The target is an amino acid-binding protein from Eggerthellaceae, or possibly one domain of it.

Target sequence: MISQLTVFLENREGRLASAIRTIAEAGINMQAMFLADTKDFGILRIFCDTPEKACRILREADYQAKLIDVVAVKVPNVPGSLSKLFDYLDDKDINVEYAHCFMVGDHAIDILKVADPALDVKLAAEGFEVCKPEDVYALD

Starting nanobody, numbered sequentially along the chain: EVKLVESGGGLVQPGGSLRLSCAASGSTEPFVLMGWYRQTPGKQRDLVADIFIDGVTDYGDSVKGRFTISRDNTKNTVYLQMNSLKPEDTAVYYCYGWPASGNEYWGQGTQVTVSS

Structure prediction before any mutation:
Amino acid sequence: MISQLTVFLENREGRLASAIRTIAEAGINMQAMFLADTKDFGILRIFCDTPEKACRILREADYQAKLIDVVAVKVPNVPGSLSKLFDYLDDKDINVEYAHCFMVGDHAIDILKVADPALDVKLAAEGFEVCKPEDVYALD
Amino acid sequence: EVKLVESGGGLVQPGGSLRLSCAASGSTEPFVLMGWYRQTPGKQRDLVADIFIDGVTDYGDSVKGRFTISRDNTKNTVYLQMNSLKPEDTAVYYCYGWPASGNEYWGQGTQVTVSS
């Protein structure tokens, strides 16, 4: 599994922009970000190449930030590729707590948060291309 | 005067089950994260499980598949269902809660003992 950064944003003006600026000023390359907004606060999830550094810097800047283990799946950027993955998850009754997708070149990276600690192994055995930490942190 | 109160600890045989509860009082808003750490004498506190206000969960490696965390946001309460308990699960279990900003809160701890 890989680490994804979660940041809680108070419902105050400029907190999102300030969090993003804090990461950028630290020289951290954000590959993707996702915002889930509730009426009371925002939940920002960030995929970057140095998630531990980003988490530490945000905590030092007085943000509530936490690393969460997720599965990253590499799929071709063609119609039906995502459907194949989620059809498998549905067929196996695997509960996905959240999922994010973003593009890298000619393929997509799917981020899956699941309770099953072996989902990465199960997906690899089914023939899906599961990203390892060394694959993510070597993206240069 | 936010206060976290744990309950449900005790003595149980290996293979048994316990359900821990932690209720928050004095808080006007739900915690964005609630959960449990545990500590054995002479060791650091280890993550057992936590749950975000939107229902996303995280588990320590040693409890995955055996423990289930849940929360009731209307009661500002977090629960830990512990199944297939092992002697290694013997520890003091501490409830904690993160507000949206500021310092986290900790409960007083409840003893769980798994012994035949």

All structures and binding changes described here are computed predictions, not measurements.

The binder's Asp50, in CDR2, forms a salt bridge with the target's Lys66. What happens with the substitution Asp50 to Leu?

Result: The design is predicted to bind worse, and it cannot be placed reliably on the target. Leucine is similar in size but uncharged, so it probably leaves the lysine without a partner.

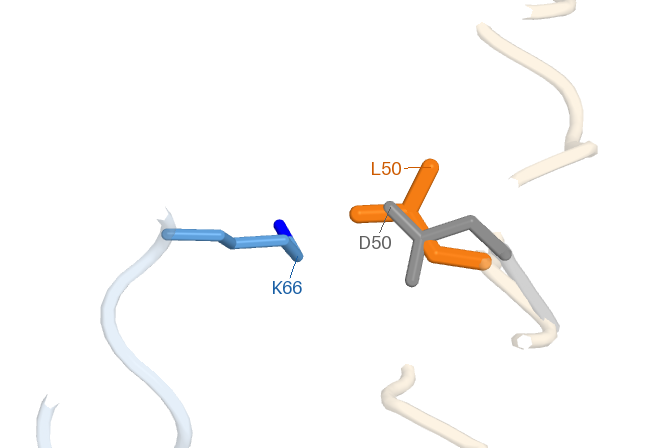
Asp50 to Leu, overlaid on the earlier pose near the target's Lys66, with the old side chain gray, the new one orange and target residues blue. Here and below, any dashes link polar atoms that lie close in one sampled model; the text follows the consensus of the predictions, so the two can differ.

In CDR1, the binder's Val32 rests against the target's Phe8 and Phe41. How does Val32 to Gly fare?

Result: Predicted binding is about the same, and the substitution is not kept. Glycine hardly reaches either ring, which suggests that the valine's hydrophobic contact adds little here.

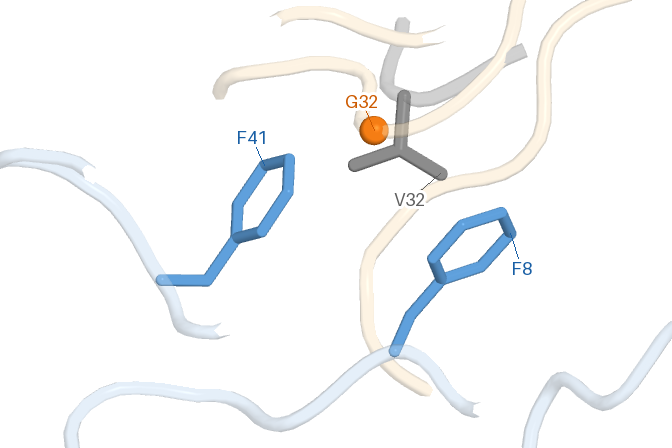
Val32 to Gly, with the target's Phe8 and Phe41.

Thr57, in CDR2, hydrogen-bonds through its backbone to the target's Glu97 and Lys113, and through its side chain to Glu97. What does Thr57 to Tyr do?

Result: It comes out behind in the prediction, with no dependable pose. Tyrosine also has a hydroxyl, but at the end of a long ring, probably too far out to replace the threonine's.

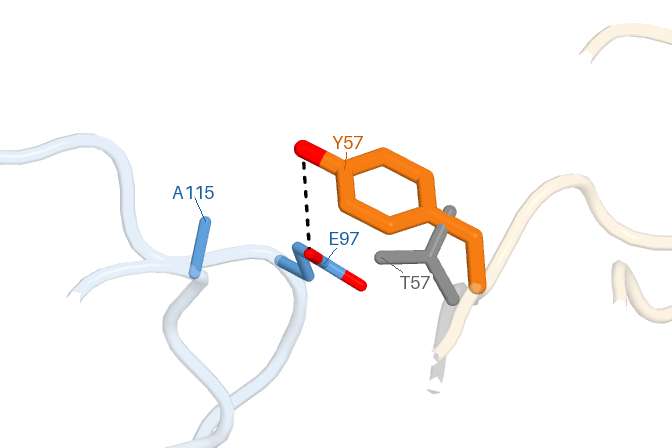
Thr57 to Tyr, with the target's Glu97 and Ala115.

Next door, the binder's Val56 lies against the target's Tyr98 and Lys113. What is the effect of Val56 to Phe?

Result: The substitution is predicted to be harmful, and the binder's position becomes uncertain. A phenyl ring may not fit where the compact valine sits.

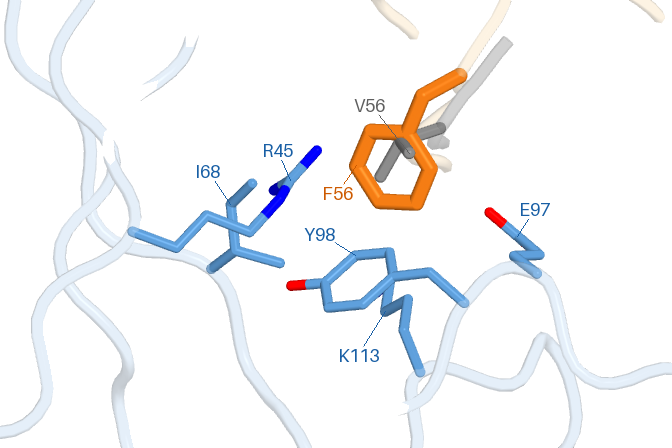
Val56 to Phe, with target residues including Tyr98 and Lys113.

Ile53, also in CDR2, leans on the target's Phe41. How does Ile53 to Ala compare?

Result: The change is predicted to be harmless but no help, so isoleucine stays. Alanine still touches Phe41, suggesting that a small side chain suffices for this contact.

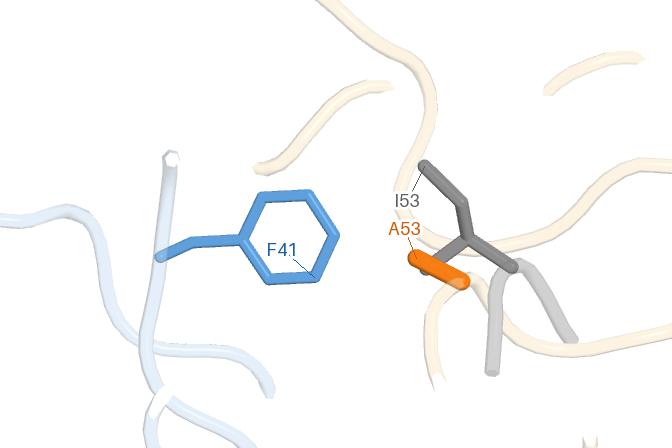
Ile53 to Ala, with the target's Phe41.

The binder's Phe52 sits against the target's Thr6, Phe8, Lys66 and Ile68. Its Asp54 touches Ile43 and forms a salt bridge with Arg45, while Ala100, in CDR3, grazes Glu10 and Gln64. What follows from Phe52 to Asn, Asp54 to Tyr and Ala100 to Asp together?

Result: This design is predicted to bind worse and finds no reliable pose. It removes Arg45's acidic partner and may bring a negative charge near Glu10, but no single substitution can be blamed.

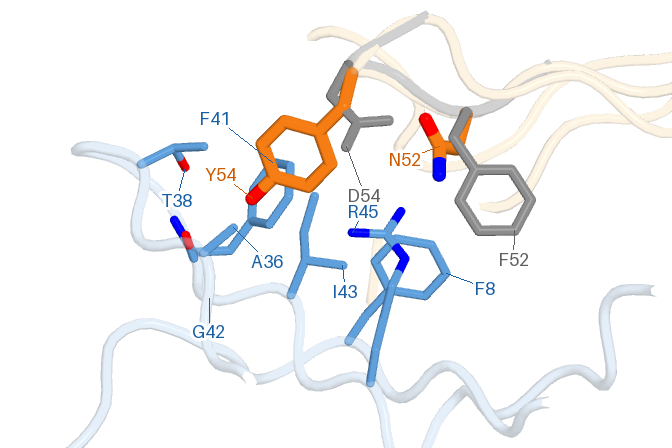
Phe52 to Asn and Asp54 to Tyr, overlaid on the earlier pose, with target residues including Phe8, Ile43 and Arg45.

The binder's Val32 touches the target's Phe8 and Phe41, Ile53 touches Phe41, and Val56 touches Tyr98 and Lys113. What about combining Val32 to Leu, Ile53 to Glu and Val56 to Tyr?

Result: The combination comes out behind in the prediction, its placement unresolved. A ring at position 56 was already unfavorable alone, though a charge beside Phe41 or extra bulk at position 32 could also contribute.

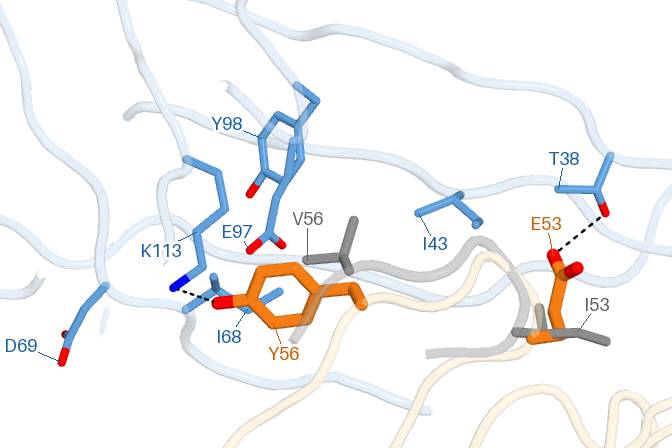
Val56 to Tyr and Ile53 to Glu, with target residues including Ile43, Tyr98 and Lys113.

The binder's Val56 meets the target's Tyr98 and Lys113 with a small, branched side chain. What happens with Val56 to Gly?

Result: Binding is predicted to be worse, and no trustworthy pose emerges. Since both enlarging and removing the side chain are unfavorable, this spot seems to need a hydrophobic group of about valine's size.

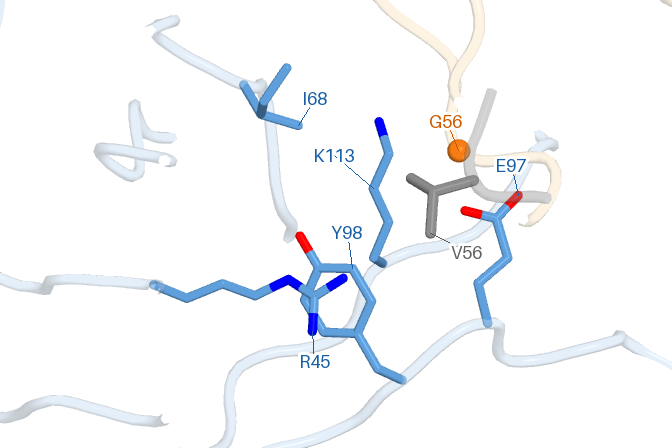
Val56 to Gly, with target residues including Tyr98 and Lys113.

The binder's Asp50 pairs with the target's Lys66, and Phe52 contacts Thr6, Phe8, Lys66 and Ile68. Trp98, in CDR3, lies along Gln64, Ala65 and Lys66. How do Asp50 to Glu, Phe52 to Thr and Trp98 to Thr fare together?

Result: They are predicted to be harmful, and the model cannot settle on a complex. Glutamate keeps the charge but lengthens the reach, and the threonines remove large aromatic surfaces. Any of these could be responsible.

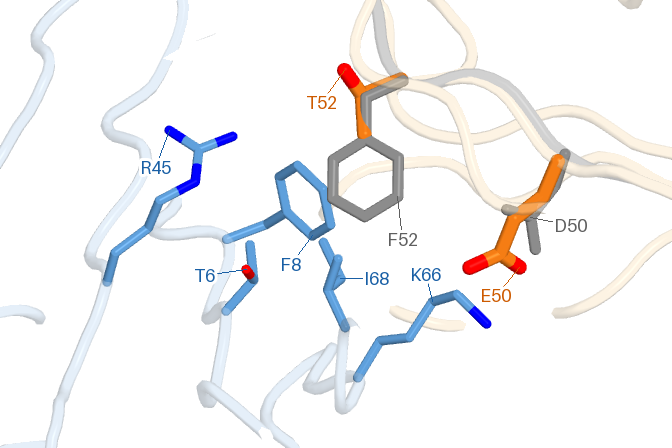
Phe52 to Thr and Asp50 to Glu, overlaid on the earlier pose, with target residues including Phe8, Lys66 and Ile68.

The ring of the binder's Phe52 lies among the target's Thr6, Phe8, Lys66 and Ile68. What does Phe52 to Glu do?

Result: The design is predicted to bind far better and becomes the best design so far. Glu52 keeps contact with Phe8 and forms a salt bridge with the target's Arg45, although the binder's Asp58 loses its bridge to Lys113. The gain probably comes from a side chain that can run alongside the ring and still deliver a negative charge to the arginine.

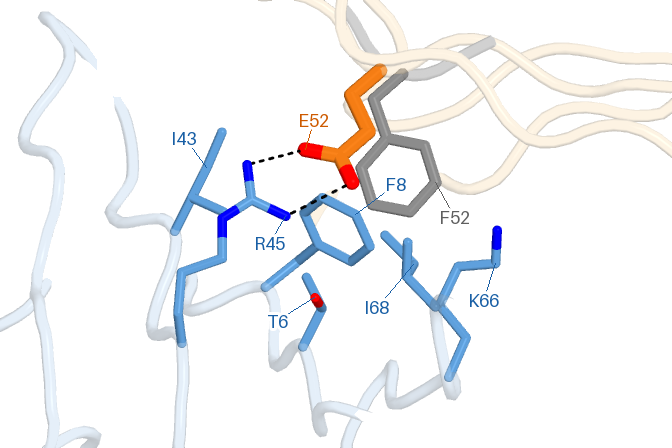
Phe52 to Glu, with target residues including Phe8, Ile43 and Arg45.

With Glu52 in place, the binder's Pro99, in CDR3, makes a backbone hydrogen bond to the target's Gln64. What is the effect of Pro99 to Ser?

Result: It comes out ahead in the prediction and is carried forward. Ser99 only brushes Gln64, and the binder's Asn103 takes over the backbone hydrogen bond, while Ser101 loses its bond to the target's Glu10. The contacts do not clearly explain the gain, though removing proline's constraint may let the loop settle differently.

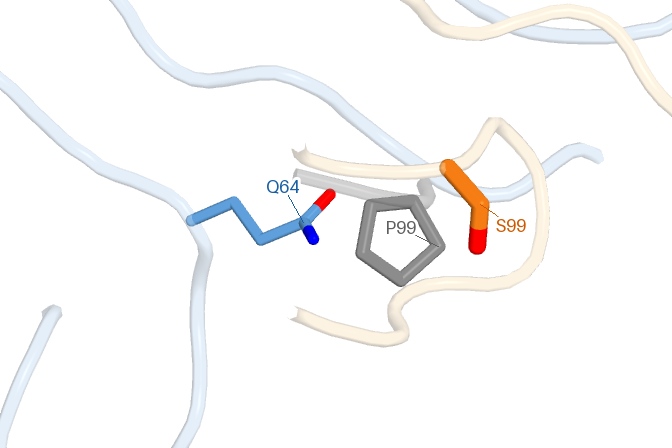
Pro99 to Ser, with the target's Gln64.

In the best design so far, Ile53 and Ala100 both touch the target's Phe41, and Gly55 is at the fringe of the target's Glu97. What follows from Ile53 to Tyr, Gly55 to Tyr and Ala100 to Ser?

Result: The design is predicted to bind better, and all three substitutions are kept. Tyr53 stays against Phe41, and Tyr55 scarcely meets Glu97. Ser100 lies against Asp40 and Phe41 and makes a backbone-to-backbone hydrogen bond with the target's Asn11. Elsewhere, the binder's Tyr96 gains a hydrogen bond to Gln64, Asn103 loses its own, and Asp54 gives up its salt bridge to Arg45. A closer fit against the target's loops is a plausible reason, but the credit cannot be divided.

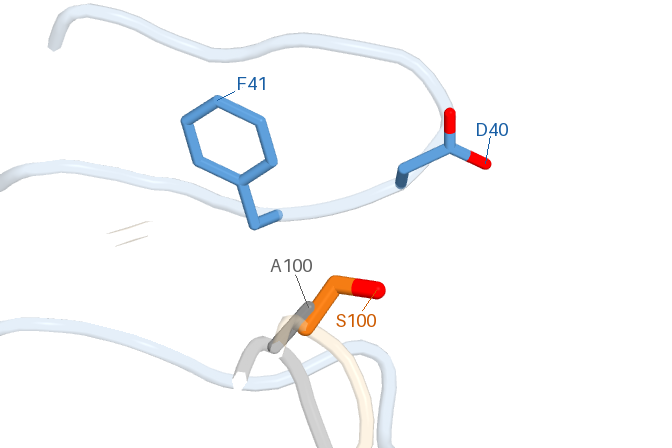
Ala100 to Ser, with the target's Asp40 and Phe41.

The binder's Thr57 still holds the target's Glu97 and Lys113 by hydrogen bonds, and also rests against Glu97. How does Thr57 to Leu compare?

Result: Predicted binding is far worse. Leu57 loses those bonds and lies against Phe8, Lys66 and Ile68 instead, while the binder's Val56 leaves the target's Tyr98. This stretch of CDR2 appears to shift, and the new hydrophobic contacts seem a poor substitute for its polar anchor.

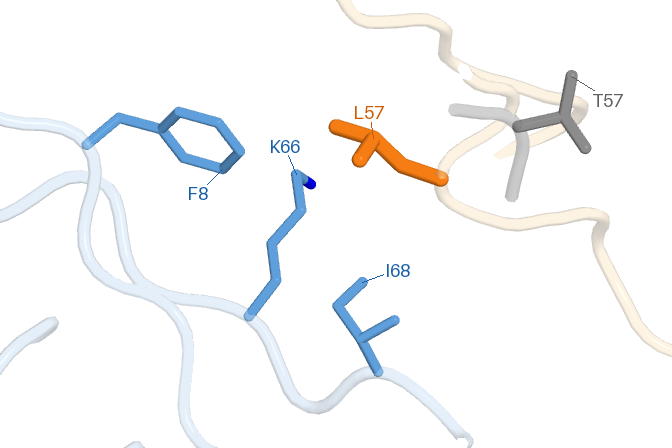
Thr57 to Leu, with the old binder overlaid on the new pose beside the target's Phe8, Lys66 and Ile68.

The binder's Trp98 now spreads across the target's Phe8, Leu9, Glu10 and Gln64. What happens with Trp98 to Lys?

Result: The design comes out far behind in the prediction. Of those neighbors Lys98 keeps only Gln64, and it forms no salt bridge with Glu10. The binder's Tyr96 also loses its bond to Gln64. A thin, flexible chain probably cannot cover the surface that the broad indole ring does.

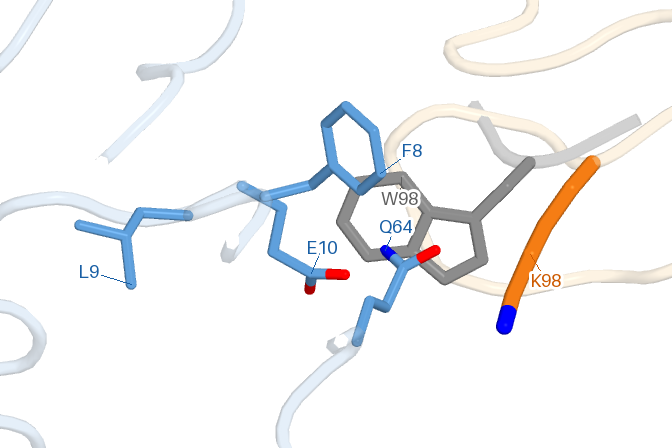
Trp98 to Lys, with the target's Phe8, Leu9, Glu10 and Gln64.

The binder's Thr57 hydrogen-bonds to the target's Glu97 and Lys113, Asp58 forms a salt bridge with Lys66, and Gly102, in CDR3, just reaches Glu10. What about Thr57 to Ile, Asp58 to Asn and Gly102 to Glu?

Result: Together they are predicted to be harmful. Ile57 keeps the backbone bonds but not the side-chain bond to Glu97. Asn58 trades the salt bridge for a hydrogen bond to Lys113 and contact with Ile68. Glu102 gains a salt bridge with the target's Arg15 and a hydrogen bond to Glu10's backbone, yet sits close to Glu10's negative charge. The lost bonds and the repulsion may outweigh the gains, though their shares are unknown.

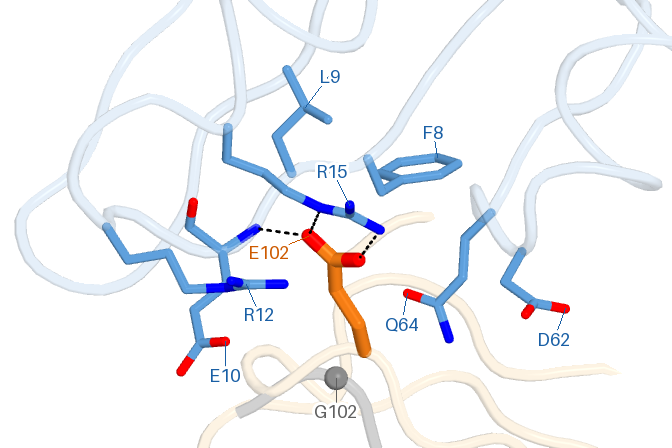
Gly102 to Glu, with target residues including Glu10, Arg15 and Gln64.

The binder's Gly102 has only a glancing contact with the target's Glu10. What does Gly102 to Thr do on its own?

Result: It is predicted to bind worse. Thr102 touches Glu10 and Gln64, but the binder's Val32 loses contact with the target's Ile43, and Leu33 with Phe8. A side chain here may nudge the binder out of its fit, as these same contacts were lost in the design containing Glu102.

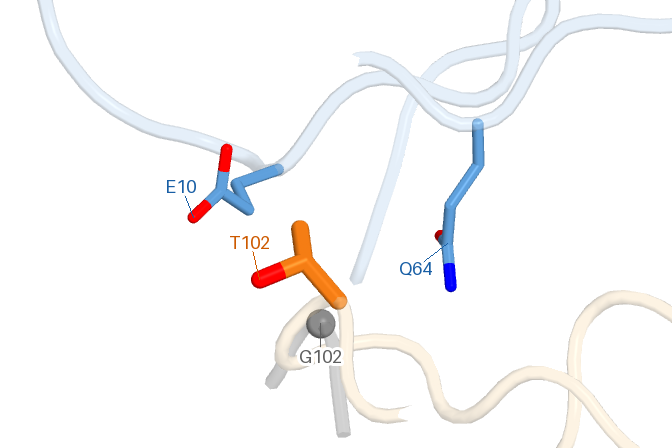
Gly102 to Thr, with the target's Glu10 and Gln64.

The binder's Asp54 now only skims the target's Ile43 and Arg45. How does Asp54 to Gly fare?

Result: The prediction is essentially unchanged, and aspartate stays. Gly54 makes no lasting contact with the target. With Glu52 pairing with Arg45, an acid at position 54 seems dispensable.

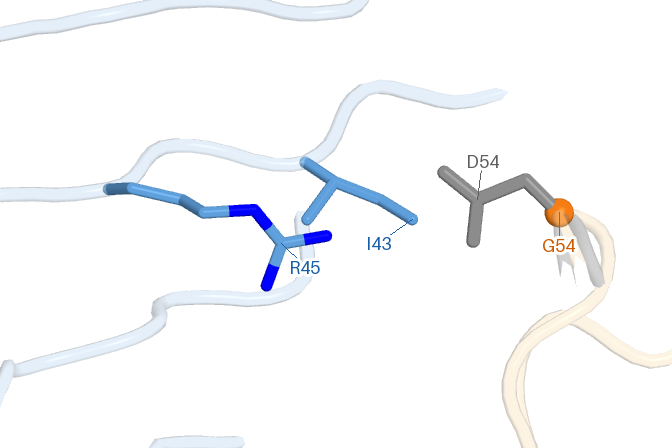
Asp54 to Gly, with the target's Ile43 and Arg45.

The best design overall carries Phe52 to Glu, Ile53 to Tyr, Gly55 to Tyr, Pro99 to Ser and Ala100 to Ser. It is predicted to bind far better than the starting nanobody, with a confidently modelled interface.

Final sequence: EVKLVESGGGLVQPGGSLRLSCAASGSTEPFVLMGWYRQTPGKQRDLVADIEYDYVTDYGDSVKGRFTISRDNTKNTVYLQMNSLKPEDTAVYYCYGWSSSGNEYWGQGTQVTVSS

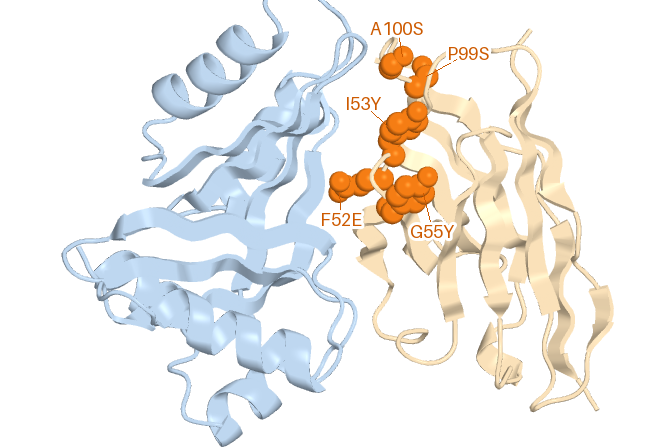
The whole final complex, with the target pale blue, the binder pale orange and the side chains that differ from the start as orange spheres.

Against this target, the predictions favor acidic side chains that reach its basic residues: binder Glu52 for Arg45, and Asp50 for Lys66, which Asp58 also pairs with. They favor a small hydroxyl-bearing threonine at binder position 57, bonded to the target's Glu97 and Lys113, beside a compact valine at 56. In CDR3 they favor the broad ring of Trp98 over the target's Phe8, Leu9, Glu10 and Gln64, serine over proline at 99, and glycine at 102. Tyr53, Tyr55 and Ser100 are supported only as a group, while binder positions 32, 53 and 54 each tolerate a smaller residue.

The predictions argue against replacing the charge at binder position 50 with a hydrophobic group, putting a ring or glycine at 56, swapping Thr57 for a bulkier residue, or trading Trp98 for lysine. They also suggest caution with negative charge near the target's Glu10.